Substitutions in a Helical Minibinder Against the FAD Assembly Factor SdhE

The surface that this minibinder covered on SdhE, an FAD assembly factor from Caulobacterales, had two parts. One was an arginine-rich helix with an exposed phenylalanine, and the other was an acidic stretch surrounding a proline. The binder, 63 residues long, met them with its first and third helices.

Target sequence: MTIDHDSRLRRLRFRAWHRGFREADLILGPFADNHAQTLTPEQLDRLEALLENPDREIYAWIVGQEATPEAFETDVLAMIRTFRFEAHAVRPIGDGA

Starting binder sequence: HPSIEELVMIAYSQIYYFFKENPKLVLKAAGITVETAREEEVSINRLINEAMEKVDEIAQALQ

A model of the two together, with the target as the first chain:
């Protein structure tokens, strides 16, 4: 039986929220909640491939602490970076930054 | 009485916790050999997703 689209999204949202690394959780979880349902199947493939990588590496690529391997420098990663900047630009109150 | 959705989320959490806390045991049971810690983490992340897919298949069959 083929896994349906809603089950794929549920699994993807769980994986995005459970990285064991708080800074990554607070970016990837909300990103998945807000955007995963509108991604194309190919974009979902790229997101799933990204999420297989170690948590620390994914975070370092998002925030620019390390160079991103070419295989993961994708439209989805660009969307995540934009999401992060927009979230910080709109809601800086109370974070001390 | 928990819904199927709630049981799925519990199963996901138990898979995630067990695999992340016991990576060498899980890889040995799966017959997977890795050479680096990075390969171990990537392999575990793949196995977590595969196990969660099995949970989804079972949940769909129960509905």
């Amino acid at each position: 039986m083929t896994i349906d689209h809603d089950s794929r999204l549920r699994r993807l949202r769980f994986r995005a929220w459970h990285r064991g690394f708080r800074e990554a959780d607070l970016i990837l979880g909300p990103f998945a909640d807000n955007h995963a349902q509108t991604l194309t199947p190919e974009q979902l493939d790229r997101l799933e491939a990204l999420l297989e990588n170690p948590d620390r590496e994914i975070y370092a690529w998002i925030v620019g602490q390390e160079a991103t391997p070419e295989a993961f420098e994708t439209d989805v990663l660009a969307m995540i970076r934009t999401f992060r900047f927009e979230a910080h630009a709109v809601r800086p109150i109370g974070d001390g930054a | 009485h928990p819904s199927i959705e709630e049981l799925v989320m519990i199963a996901y959490s138990q898979i995630y916790y067990f695999f992340k806390e016991n990576p060498k045991l899980v890889l040995k049971a799966a017959g997977i050999t890795v050479e680096t810690a990075r390969e171990e983490e990537v392999s575990i992340n793949r196995l977590i997703n595969e196990a969660m897919e099995k949970v989804d298949e079972i949940a769909q069959a129960l509905q």

All structures and binding effects described here, however plausible, were computed and not measured. Each design was made from the best one found up to that point, called the reference, and was compared with it.

The first design carried M52L. Met52, in the binder's third helix, lay against the target's Arg11 and Phe14. The substitution was predicted to favor binding, and the design became the reference. Leu52 kept both neighbors and also reached Arg15, although binder Ser13 drew away from Phe14. Leucine is less flexible than methionine and may have settled more readily against the hydrocarbon stems of the arginines.

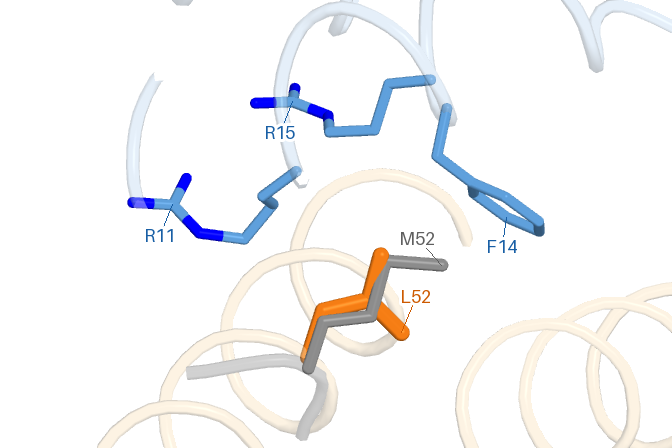
M52L is shown with target Arg11, Phe14 and Arg15, the old side chain in gray, the new one in orange and the target's residues in blue. These views use one predicted model apiece and draw its polar contacts as dashes; the text follows the consensus of the predictions, so the two can differ.

Y16T altered the first helix, where Tyr16 touched the target's Phe14 and His18 and hydrogen-bonded to the His18 backbone. With Y16T in place, predicted binding rose, and the substitution was kept. Thr16 touched only Phe14, and Leu52 lost contact with that ring, but binder Lys20 now rested on target Arg19 and hydrogen-bonded to its backbone. Removing the bulky tyrosine perhaps let this end of the helix approach the target's loop.

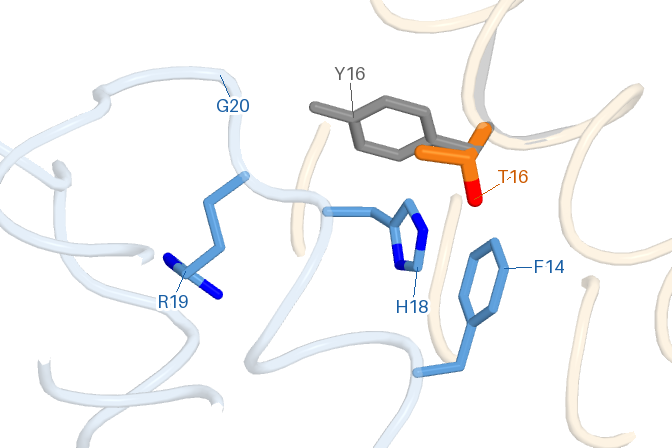
Y16T is shown with target Phe14, His18, Arg19 and Gly20.

Next came V42S, at a third-helix valine that sat against the target's Pro54. Predicted affinity following V42S turned out far lower, and the reference stood. The binder could no longer be placed reliably on the target. A small, polar serine was probably a poor cover for the nonpolar proline ring.

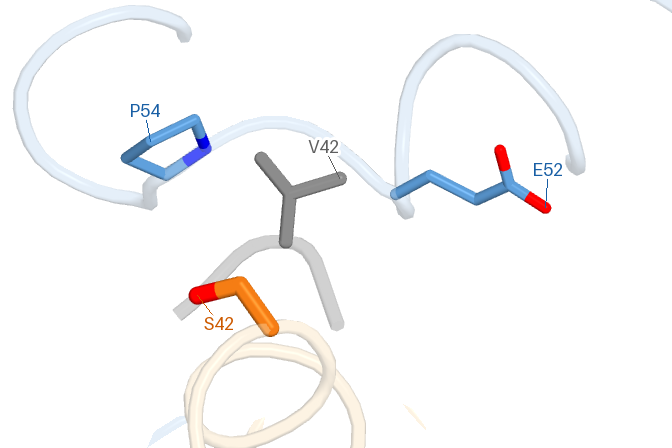
V42S is overlaid on the reference pose with target Glu52 and Pro54.

E57K reversed the charge of the binder's Glu57, which touched the target's Ile3. As far as modelled binding went, it was highly detrimental and was discarded. No dependable complex emerged. The Ile3 contact hardly explained so large an effect, though added positive charge near the arginine-rich helix may have contributed.

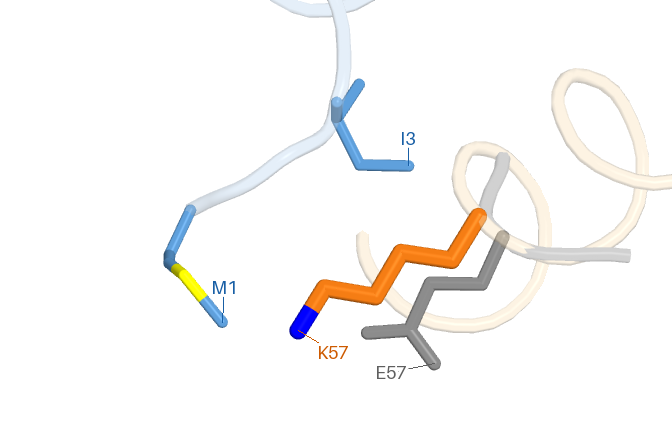
E57K is overlaid on the reference pose with target Met1 and Ile3.

R46V replaced an arginine of the third helix that lay along the target's Glu52 and formed a salt bridge with it. The substitution hurt predicted binding badly and was dropped. The binder's position became uncertain, plausibly because valine had neither the reach nor the charge to engage the glutamate.

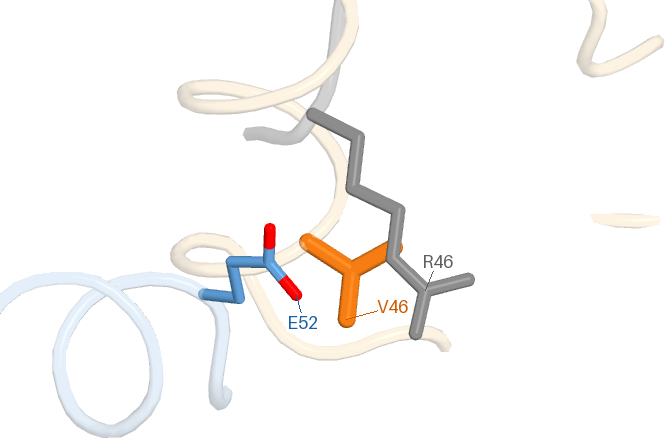
R46V is overlaid on the reference pose with target Glu52.

The next design combined V8I+N45D+L52Y+D56E. Binder Val8 touched Arg10, Asn45 hydrogen-bonded to the backbone of target Glu52 and Asn53, Leu52 met Arg11 and Arg15, and Asp56 formed salt bridges with Arg10 and Arg11. The computed verdict on binding was much worse, and none of these was kept. No credible arrangement was found. Aspartate at 45 would have put negative charge beside an acidic stretch, and tyrosine at 52 might have crowded the arginines, but the effects could not be separated.

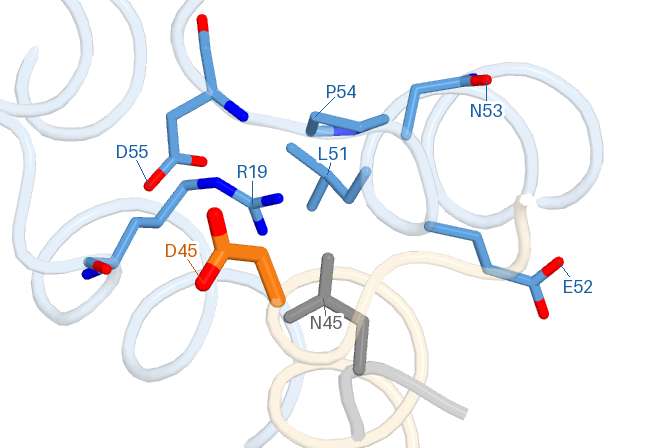
N45D is overlaid on the reference pose with target Leu51, Glu52, Asn53, Pro54 and Asp55.

E5D+V42I changed both contacting helices. Binder Glu5 by then only grazed target Arg10, while Val42 still met Pro54. The pair was predicted to favor binding and gave the new reference. Asp5 formed a salt bridge with Arg10 and Ile42 stayed on Pro54, while binder Arg38 let go of Asn53 and Pro54. A better-placed carboxylate, a larger nonpolar cover for the proline, or both could have accounted for the gain.

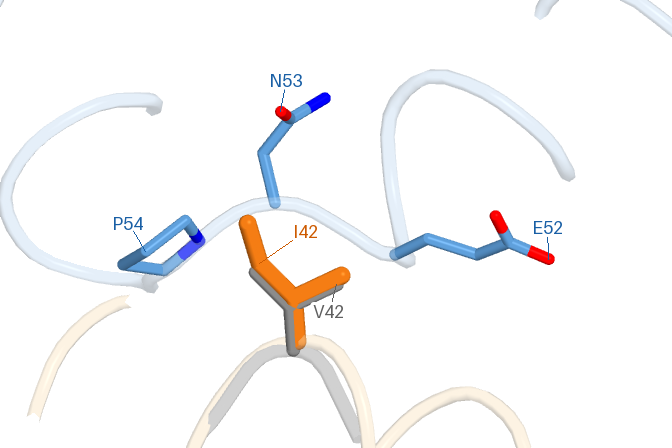
V42I is shown with target Glu52, Asn53 and Pro54.

I42V+E53Y+D56N+E57Q lay wholly in the third helix. Ile42 covered target Pro54, Glu53 paired with Arg11, Asp56 paired with Arg10 and Arg11, and the binder's Glu57 now had no lasting partner. With these substitutions in place, predicted binding fell sharply, and the reference was retained. The complex could not be modelled with confidence. Valine had been tolerated at 42 before, so the likelier cause was the combined loss of negative charge facing the arginines.

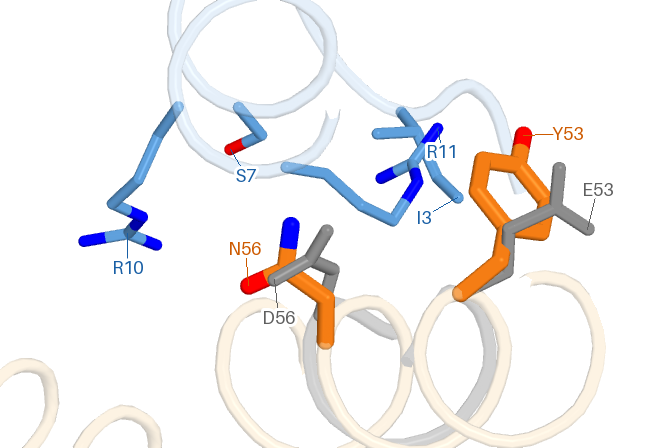
E53Y+D56N is overlaid on the reference pose with target Ile3, Ser7, Arg10 and Arg11.

M9Q changed a first-helix methionine that lay across the target's Arg10 and Phe14. Predicted affinity turned out lower, so Met9 stayed. Gln9 only brushed Phe14 and no longer met Arg10, although binder Asn49 gained a hydrogen bond to Arg11. Glutamine is about as long as methionine, but its polar amide probably suited the aromatic ring less well.

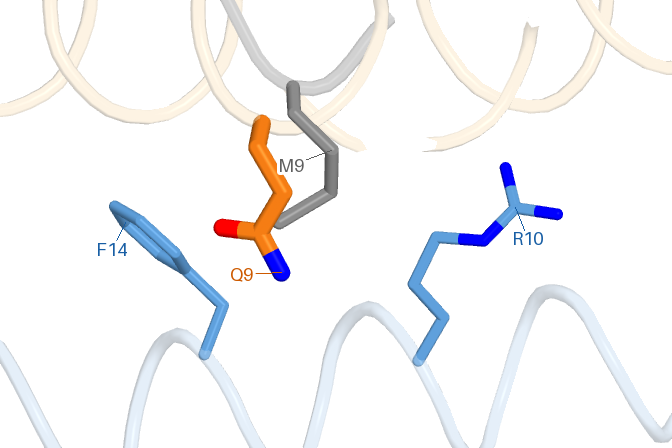
M9Q is shown with target Arg10 and Phe14.

E41G removed the side chain of binder Glu41, which rested on target Pro54 and hydrogen-bonded to the backbone of Asp55, close to that residue's own negative charge. For modelled binding it was strongly detrimental, and it was rejected. Gly41 made only a faint contact with Glu52. Binder Arg38 regained its hydrogen bond to Asn53, but Ile42 came off Pro54 and Lys20 no longer rested on Arg19. The glutamate's contacts apparently outweighed any repulsion, and glycine may also have loosened the helix.

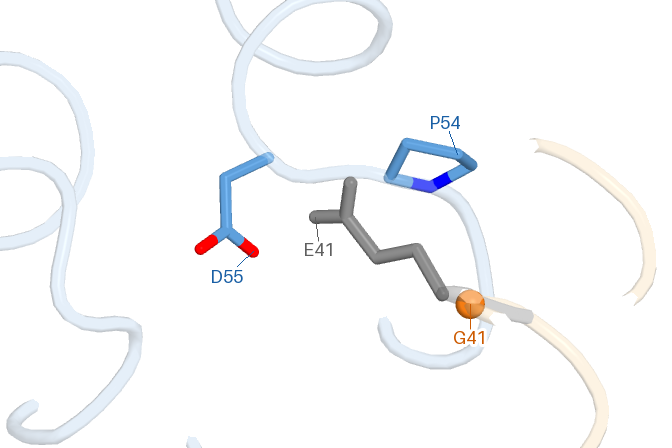
E41G is shown with target Pro54 and Asp55.

R38N+E40Q+N49A+E50K followed, all in the third helix. Binder Arg38 formed a salt bridge with the target's Glu57, Asn49 hydrogen-bonded to Arg15, and Glu40 and Glu50 had no persistent target contacts. The set helped predicted binding and became the reference. Asn38 settled against Pro54, Ala49 touched Arg15 without the hydrogen bond, and Gln40 and Lys50 stayed clear of the target. Binder Glu53 also lost its salt bridge to Arg11. The lost polar pairings were evidently dispensable in this setting, but the contacts did not reveal which substitution brought the gain.

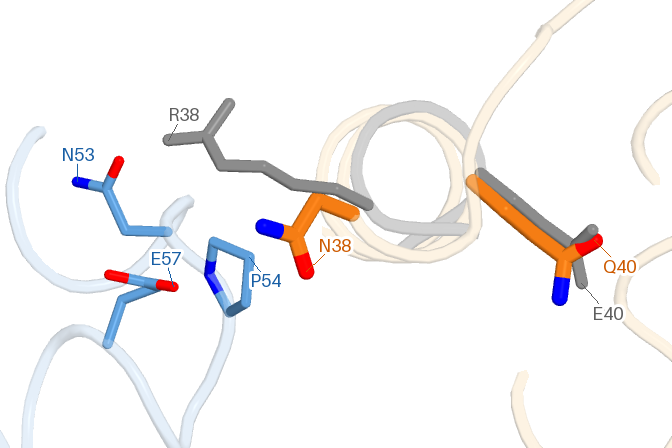
R38N+E40Q is shown with target Asn53, Pro54 and Glu57.

In D5W+E53D, the binder's Asp5 had been paired with Arg10, and its Glu53 had lain against Arg11. The computed verdict was a steep decline in binding, and the design was set aside. It gave no trustworthy structure. Tryptophan traded a salt bridge for bulk, and aspartate shortened the reach toward Arg11, so either might have been responsible.

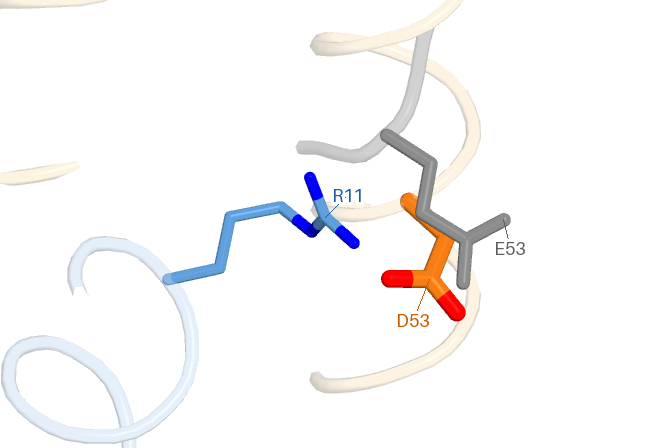
E53D is overlaid on the reference pose with target Arg11.

D56Q stood alone. Binder Asp56 touched the target's Ser7 and formed salt bridges with Arg10 and Arg11. The substitution was predicted to disfavor binding strongly and was not adopted. The binder found no well-defined position, probably because a neutral amide could not replace a carboxylate held between arginines. Since the design containing D56E had also fared badly, side-chain length may have mattered as well as charge.

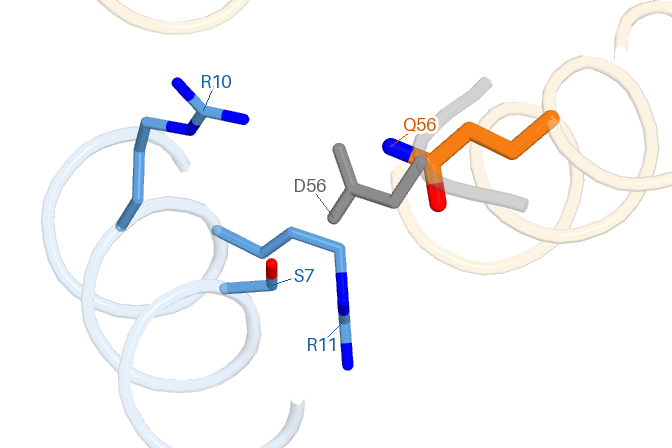
D56Q is overlaid on the reference pose with target Ser7, Arg10 and Arg11.

E41Y+E53F introduced aromatic rings where binder Glu41 met Pro54 and the Asp55 backbone, and where Glu53 met Arg11. With both in place, predicted binding dropped steeply, and the reference held. No reliable complex was obtained. The loss of Glu41's hydrogen bond, as with glycine, was one possible cause, and crowding by either ring was another.

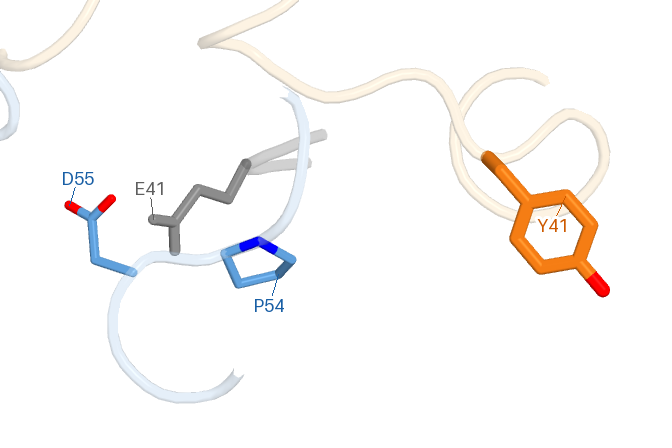
E41Y is overlaid on the reference pose with target Pro54 and Asp55.

K20R exchanged one positive side chain for another where binder Lys20 lay on target Arg19 and hydrogen-bonded to its backbone. Predicted affinity turned out far lower, and the lysine was kept. The binding geometry was left unresolved. The broad guanidinium group may have fitted poorly where a compact amine had served, which would mean that charge alone was not enough.

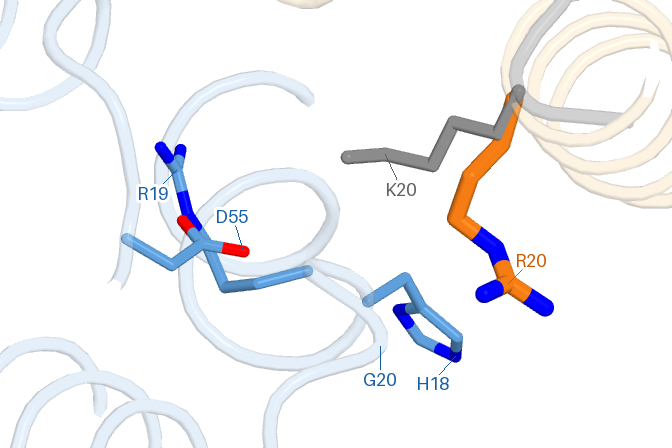
K20R is overlaid on the reference pose with target His18, Arg19, Gly20 and Asp55.

D5E+Q60K altered binder Asp5, the partner of Arg10, and Gln60, which just reached the target's Ile3. As far as computed binding went, the pair was very harmful and was abandoned. No convincing pose resulted. Glutamate had been workable at 5 in earlier references, which cast suspicion on Lys60. Like E57K, it added positive charge near the target's basic helix, but it was not tested alone.

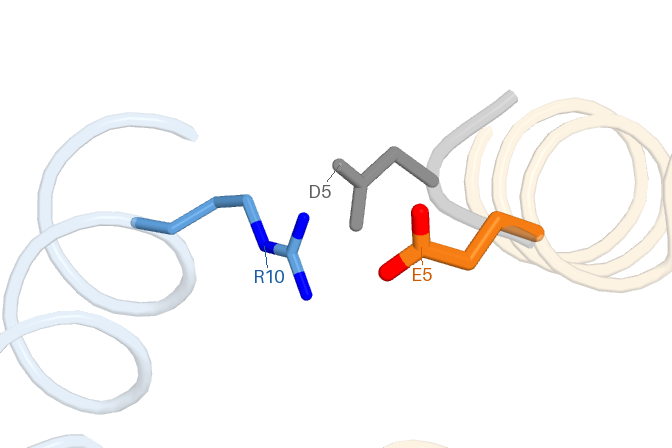
D5E is overlaid on the reference pose with target Arg10.

Y12F removed only the hydroxyl of binder Tyr12, whose ring lay among the target's Arg10, Arg11 and Phe14. It greatly hurt predicted binding and was not carried forward. The binder could not be confidently located. Tyr12 had hydrogen-bonded to Arg10 in the starting design but no longer did so in the reference, so its contacts left the size of the effect unexplained.

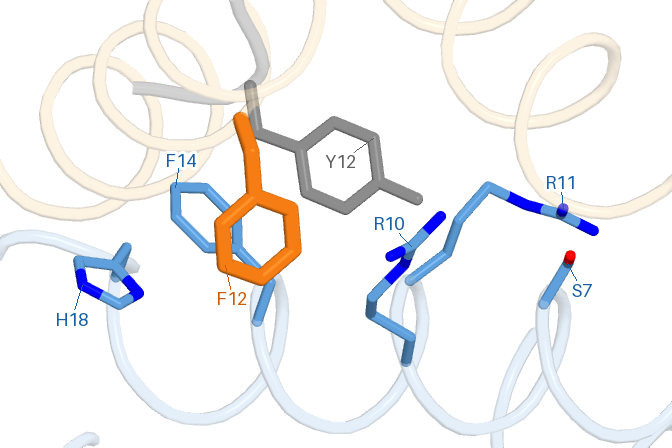
Y12F is overlaid on the reference pose with target Ser7, Arg10, Arg11, Phe14 and His18.

S13D+D56T changed binder Ser13, which skimmed target Phe14, and Asp56, which bridged Arg10 and Arg11. The predicted verdict was much weaker binding, and the reference remained. No dependable structure was found. Losing the Asp56 salt bridges could have sufficed, as D56Q suggested, so the effect of a charge beside Phe14 remained unknown.

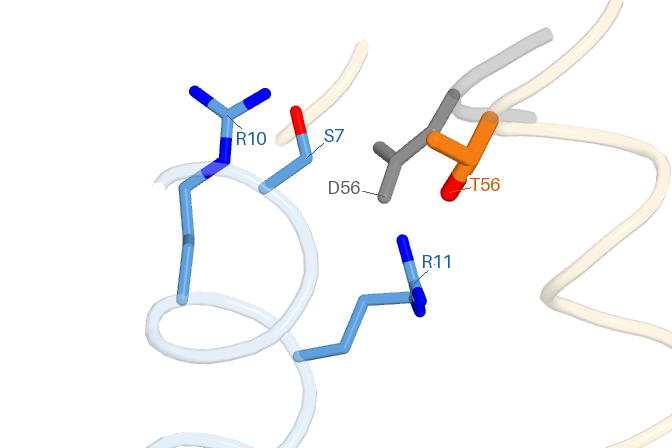
D56T is overlaid on the reference pose with target Ser7, Arg10 and Arg11.

The best design overall carried E5D+Y16T+R38N+E40Q+V42I+N49A+E50K+M52L. It was predicted to bind far better than the starting design, and its interface was modelled with confidence.

Final binder sequence: HPSIDELVMIAYSQITYFFKENPKLVLKAAGITVETANEQEISINRLIAKALEKVDEIAQALQ

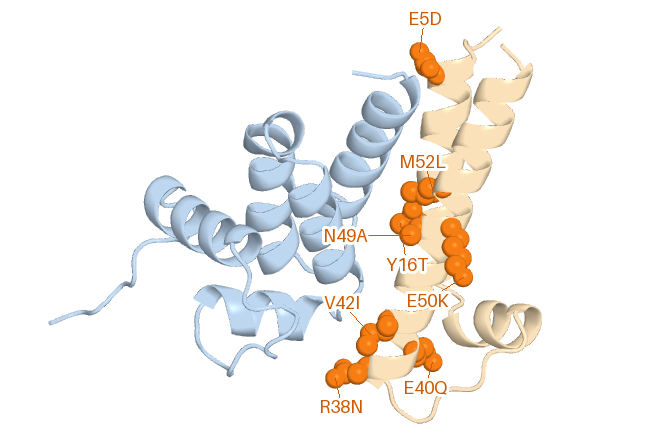
The final complex is shown with the target in pale blue, the binder in pale orange and the side chains that differ from the start as orange spheres.

Against the target's basic helix, the predictions favored short acidic side chains facing Arg10 and Arg11, above all the binder's Asp56, with Asp5 in support. Around Phe14 and the arginine stems, they favored Met9, Tyr12 with its hydroxyl, a modest threonine at 16 and leucine at 52. The adjoining Arg19 loop was best met by lysine at 20. Against the acidic stretch, they favored a branched nonpolar residue at 42 over Pro54, Arg46 paired with target Glu52, and backbone hydrogen bonds from Glu41 and, less certainly, Asn45.

The predictions disfavored neutralizing Asp56, putting polar residues at 9 or 42, stripping the side chains at 41 or 46, and adding positive charge toward the end of the third helix. Even the conservative Y12F and K20R were costly in the models, whereas the binder's polar pairings at 38 and 49 could be given up.